The starting design is a nanobody that sits against a bacterial Roadblock/LC7 family protein, using its three CDR loops and part of its framework.

Target sequence: MVPNKNTYTKTGSAELTKILAEMNEKGSFAISVLTDLQGFPIAYATTEGYDPERQAAVVAMVQKTAIQVKNHLGMGQTDEVCLFDEEGCRLVSRTFRVKNYELILALQIPDKHQSYRSLMNHSIKSIQRVWKL

Starting nanobody: EVQLVESGGGLVQPGGSLTLSCAASGFTISDLPMAWYRQAPGKKRELVAGIFRGGTAFYMDSVKGRFTISRDNAKNSVYLQMNSLRAEDTAVYYCATYLFVDGDDGLDVFTLWGQGTLVTVSS

Here is the predicted structure of the unmutated complex.
Amino acid sequence: MVPNKNTYTKTGSAELTKILAEMNEKGSFAISVLTDLQGFPIAYATTEGYDPERQAAVVAMVQKTAIQVKNHLGMGQTDEVCLFDEEGCRLVSRTFRVKNYELILALQIPDKHQSYRSLMNHSIKSIQRVWKL
Amino acid sequence: EVQLVESGGGLVQPGGSLTLSCAASGFTISDLPMAWYRQAPGKKRELVAGIFRGGTAFYMDSVKGRFTISRDNAKNSVYLQMNSLRAEDTAVYYCATYLFVDGDDGLDVFTLWGQGTLVTVSS
């Protein structure tokens, strides 16, 4: 579990943060969070007034519930969870794999008319390309 | 050498309190999210609490209200204050993060774990 390298000059991921920020800008998304399956926050990009702590906690809860639903109904692996409020604001959460990691990308979409699926797919592919191990 | 070292574990009675410490060496934590995980005997390792680089924290439901994660970037350390301890909190507690290093064709990603500190809640 200990890394082979003795020194690290870059300890956060500007590349992951940049991918998320660019996705948010193109889609007018309020916040996006990248976590592992248990909700450990790997990266996020946010606009003022949004709380990544609350989003990460909600993502963990949503993923846990989705697993229970899948098991109870005999469904396959959950691809996406989408929650709408009455104003059309959406929370969208997707699970994906990269190498030996299972990750969750989640975002909030305040504009009920804004499409998200193509941007989200593109960003997941970008994350997968930069993630070597 | 990069390293996380946990300390502060021990034997405590139900309802008691402990503070766990995690000291990082060989790298600075100031730009990293940090987390505590635990592993009870015969169970999978589970996330307990995490903290973003700016100090915003989050918790799994089982510990929310009882545990507090904090960081002191000047001391390059993360803490877990555990109150109202229960028998089901008995586990080895691990400090962890993801380290990112620019590689030739992208990011080398490493999961860094400490060796763990044992917390036993028993009368």

Residues are numbered sequentially along each chain, not by an antibody scheme. The binder's P33, A35, Y37 and Y98 gather around F40 in a target loop, with both tyrosines hydrogen bonding to target D36. CDR2 covers target P41 and E53, while CDR3 reaches both ends of the target chain.

The structures here are models, and every effect on binding comes from a computed assessment of the interface rather than from an experiment. Each design edits the template, meaning the best variant so far.

## Design 1: T111K

What does a positive charge do at CDR3 position 111?

Prediction: T111K is expected to stabilize the complex and becomes the template. Threonine hydrogen bonds to target Y101. Lysine makes a backbone hydrogen bond with that residue and adds a salt bridge to target D36. A positive side chain plausibly suits this acidic neighbour, whether or not the bridge itself matters.

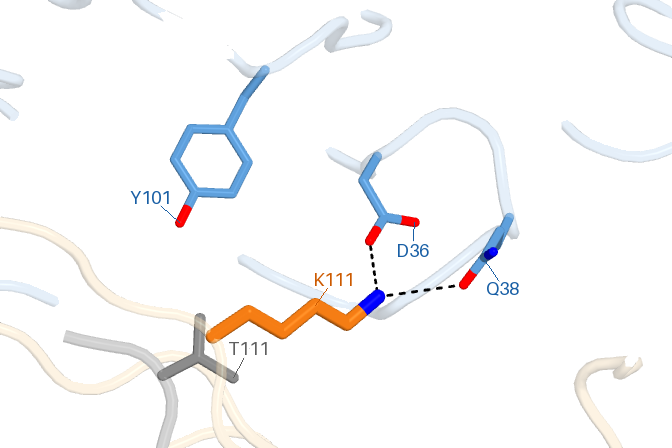
T111K beside target D36, Q38 and Y101, with the old side chain gray, the new one orange and target residues blue. Here and below, any dashes link polar atoms that lie close in one sampled model; a bond that most other predictions lack is treated as absent in the text.

## Design 2: A96L

How does a larger side chain fare at the base of CDR3?

Prediction: A96L leaves predicted affinity about the same and is set aside. Leucine rests against target F40, which alanine only grazes, but binder K111 loses its salt bridge to target D36.

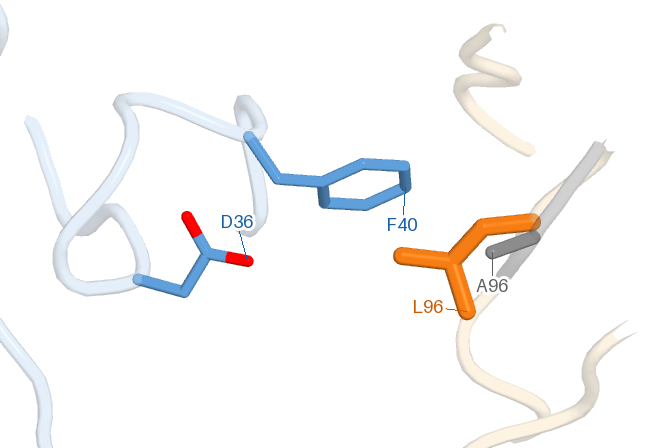
A96L with target D36 and F40.

## Design 3: D108K

Does reversing a CDR3 charge matter?

Prediction: D108K is computed to be neutral, so the template stands. Both side chains lean on target L133, suggesting that this contact depends little on charge.

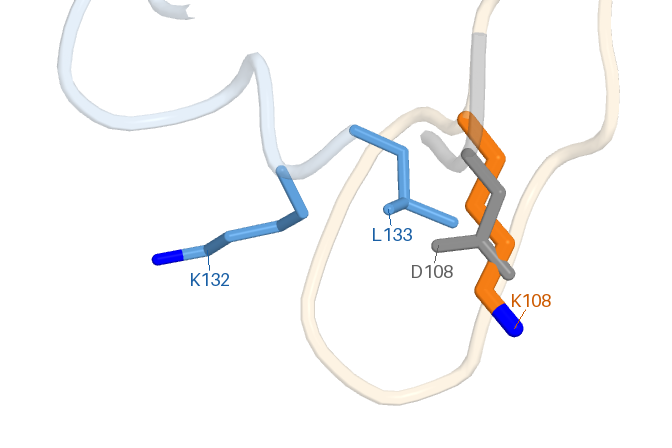
D108K with target K132 and L133.

## Design 4: F58M

What if a CDR2 ring becomes a flexible chain?

Prediction: Modelled affinity holds steady with F58M, which is not kept. Methionine meets target P41 and A56 just as phenylalanine does, so a nonpolar side chain may be enough.

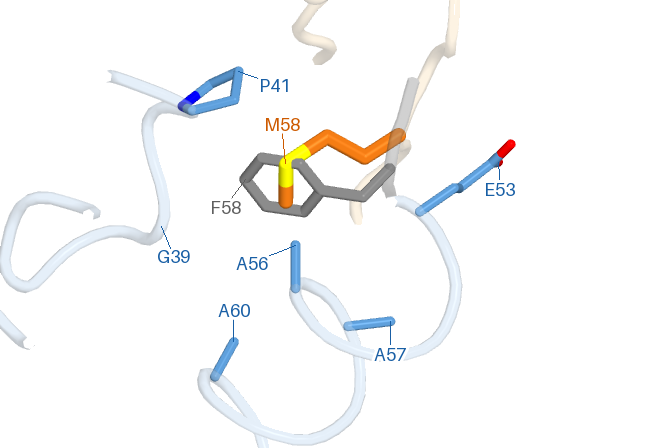
F58M with target residues including P41, E53 and A56.

## Design 5: F27V

How much does size count at CDR1 position 27?

Prediction: F27V makes little difference to predicted affinity, and the template is unchanged. The smaller valine still reaches target Y8, the phenylalanine's partner.

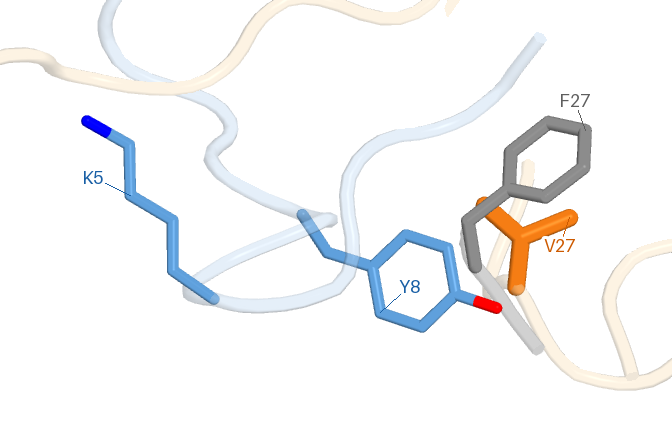
F27V with target K5 and Y8.

## Design 6: A35D

What happens with an acid at binder position 35?

Prediction: A35D is predicted to destabilize the complex and is dropped. Like alanine, aspartate lies against target F40, where shielding its charge from water is probably costly. Binder P33 loses touch with that ring, and binder Y98 and K111 lose their contacts with target Y101. New CDR2 contacts apparently do not compensate.

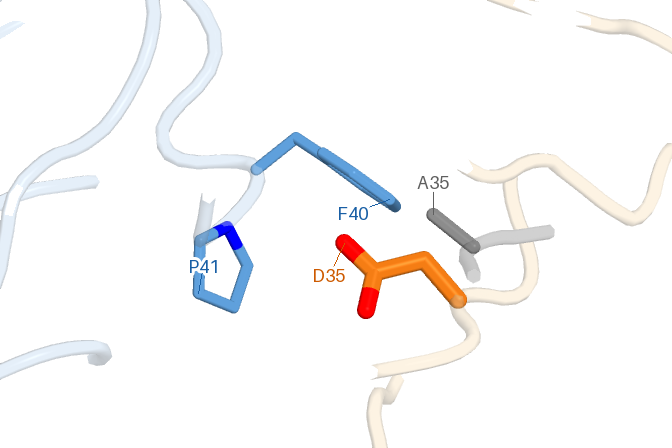
A35D with target F40 and P41.

## Design 7: F27L

How does leucine compare at position 27?

Prediction: F27L is expected to be neutral and is not adopted. Leucine also touches target Y8, so this contact does not seem to need an aromatic partner.

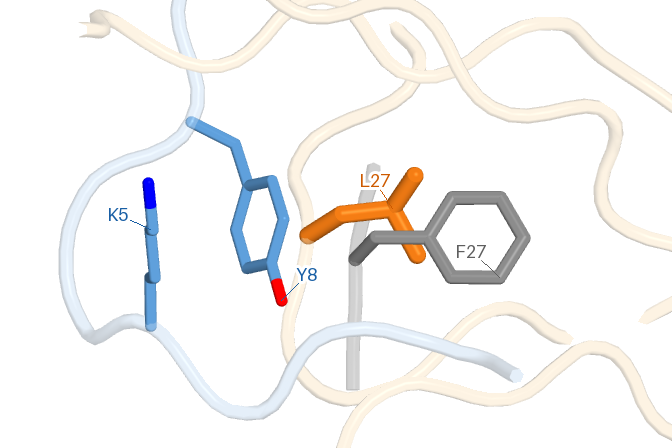
F27L with target K5 and Y8.

## Design 8: Y98W

What does a bigger ring do at CDR3 position 98?

Prediction: With Y98W, predicted affinity falls, so tyrosine stays. Tryptophan still contacts target F40, I42, Y101 and W131 but gives up the hydrogen bond to target D36. Binder Y37 also loses its contact with target F40. The missing hydroxyl is a likely cause, perhaps along with crowding.

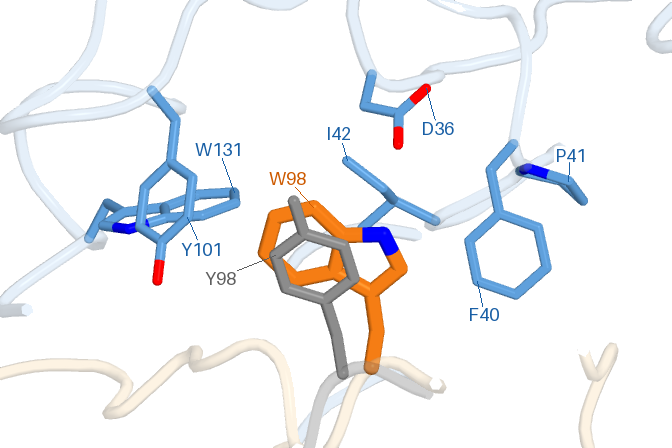
Y98W with target residues including D36, F40, I42 and Y101.

## Design 9: P33I

What follows from swapping the CDR1 proline for isoleucine?

Prediction: P33I is predicted to be beneficial and joins the template. Proline contacts target F40, P41 and I42, whereas isoleucine keeps only F40 and P41. The branched side chain may fit this nonpolar patch better, but the contacts alone do not explain the gain.

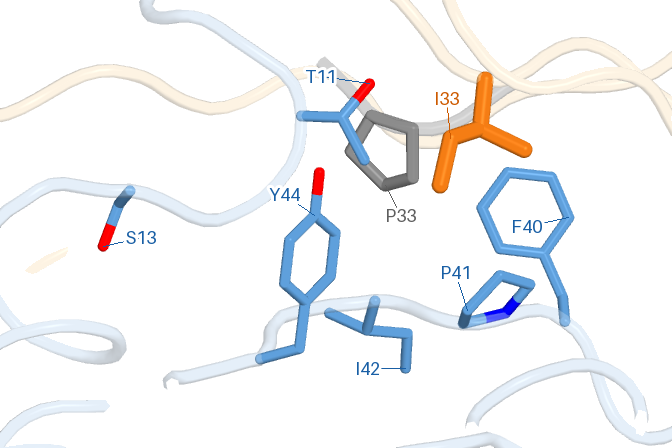
P33I with target residues including F40, P41 and I42.

## Design 10: F110L

Does CDR3 position 110 need its ring?

Prediction: F110L scarcely moves computed affinity, and phenylalanine remains. Leucine trades contacts with target P3 and L133 for target Y8, apparently an even exchange.

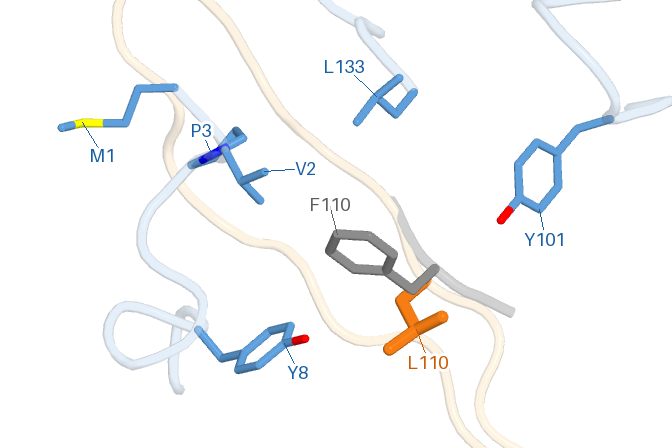
F110L with target residues including P3, Y8 and L133.

## Design 11: L107P

How does proline fare where CDR3 runs beside the target's C-terminus?

Prediction: L107P is expected to be deleterious and is discarded. Leucine nestles against target L16 while its backbone hydrogen bonds to the backbone of target V130 and K132. Proline loses all of this and touches target G12 and E15 instead. Its rigid ring and missing backbone NH probably disrupt the pairing.

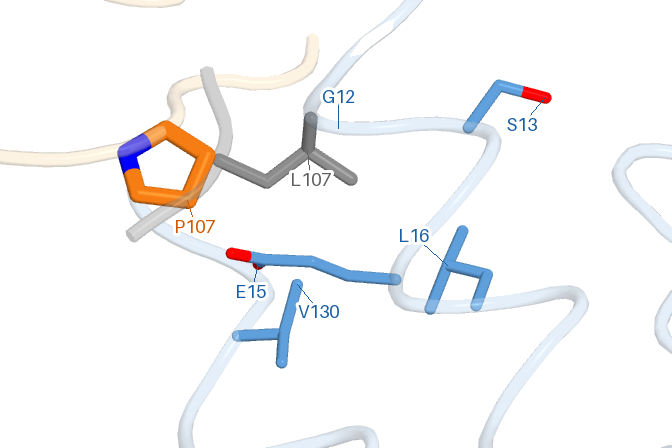
L107P with target residues including G12, E15, L16 and V130.

## Design 12: L107N

What about a polar side chain at the same position?

Prediction: Modelled affinity falls with L107N, so leucine stays. Asparagine preserves the backbone bonds to target V130 and K132 but loses target L16. As with proline, binder V109 also loses its backbone hydrogen bond to target Y101. Together, these designs suggest that leucine's nonpolar contact matters in its own right.

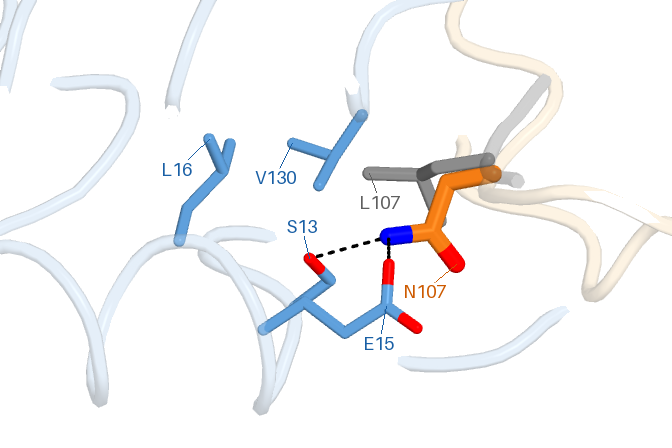
L107N with target S13, E15, L16 and V130.

## Design 13: T97Y

What does added bulk do at CDR3 position 97?

Prediction: T97Y is computed to destabilize the complex and is left out. Both residues merely brush target F40, and binder L99 gains a contact with target P3. These contacts do not account for the decline.

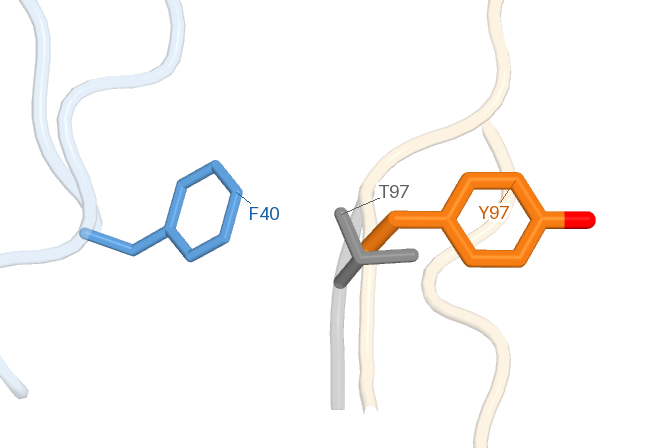
T97Y with target F40.

## Design 14: F110V

What if position 110 shrinks to valine?

Prediction: F110V is predicted to be neutral, leaving the template as it is. Phenylalanine lies against target P3 and L133, while valine only skims target P3 and Y101. This side chain seems to contribute little.

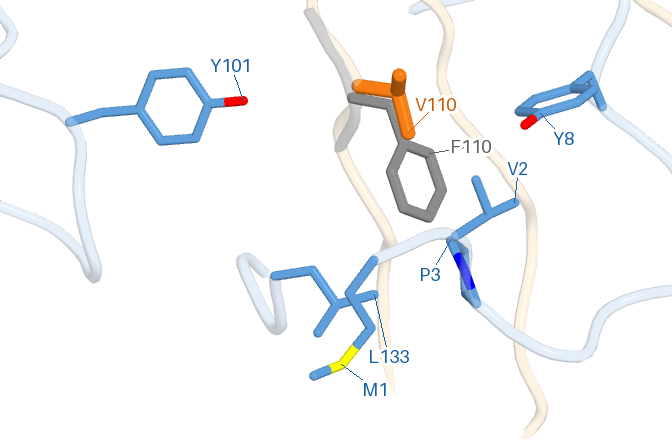
F110V with target residues including P3, Y101 and L133.

## Design 15: A57P

How does CDR2 respond to a proline?

Prediction: A57P raises predicted affinity and is carried forward. The binder's alanine has no lasting target contact, and proline only grazes target E53. Nearby, however, binder M60 now meets A57 and A60 in a target helix. Proline may act indirectly by shaping the binder's backbone.

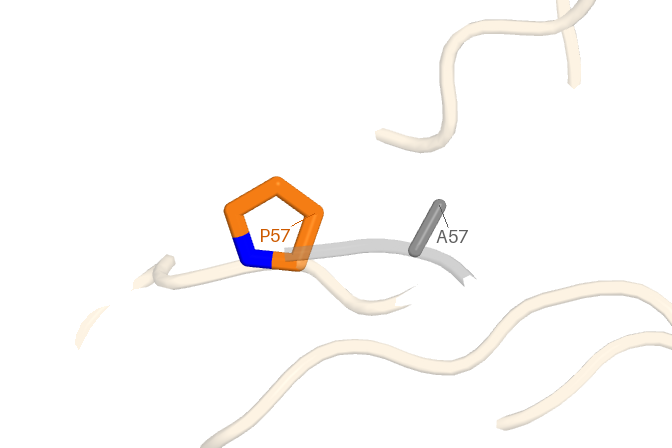
A57P, with no target residue near enough to be drawn.

## Design 16: K111R

Does it matter which basic residue occupies position 111?

Prediction: K111R is expected to stabilize the complex and enters the template. Arginine keeps the backbone hydrogen bond to target Y101 but lacks lysine's salt bridge to target D36, so the contacts leave the gain unexplained. Both basic residues outrank threonine, hinting that charge counts for more than that particular bridge.

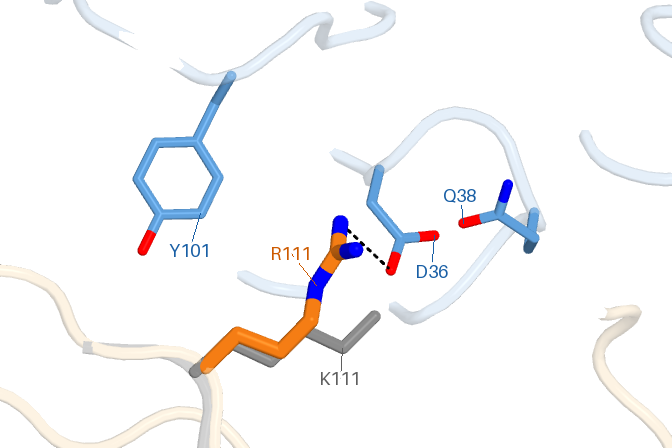
K111R with target D36, Q38 and Y101.

## What the target favors

The best design is P33I/A57P/K111R. Its predicted binding is far better than the starting design's, and its interface is modelled with confidence.

Final nanobody: EVQLVESGGGLVQPGGSLTLSCAASGFTISDLIMAWYRQAPGKKRELVAGIFRGGTPFYMDSVKGRFTISRDNAKNSVYLQMNSLRAEDTAVYYCATYLFVDGDDGLDVFRLWGQGTLVTVSS

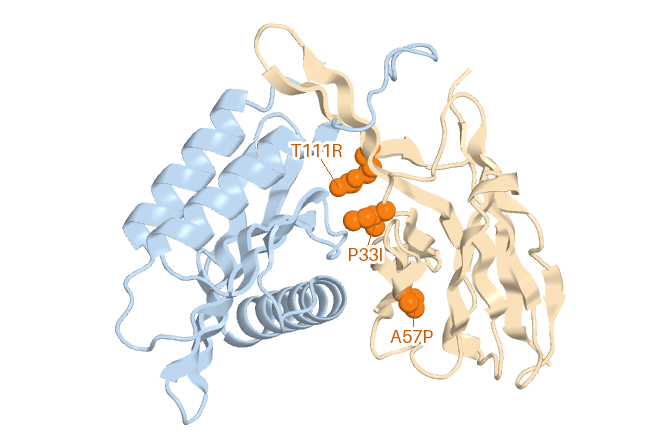
The final complex, with the target pale blue, the binder pale orange and the P33I/A57P/K111R side chains as orange spheres.

The predictions favor a nonpolar cradle around target F40 and P41, with isoleucine at binder position 33 and a small, uncharged residue at 35. Binder Y37 and Y98 border it and hydrogen bond to target D36. They also favor leucine at binder position 107, touching target L16 while its backbone pairs with the target's C-terminus, along with proline at binder position 57 and a basic residue, preferably arginine, at 111.

Binder positions 27, 58 and 110 tolerate the other nonpolar residues tried, and 108 tolerates a charge reversal. The models argue against an acid at 35, a bulky ring at 97, tryptophan in place of Y98, and proline or a polar side chain such as asparagine at 107.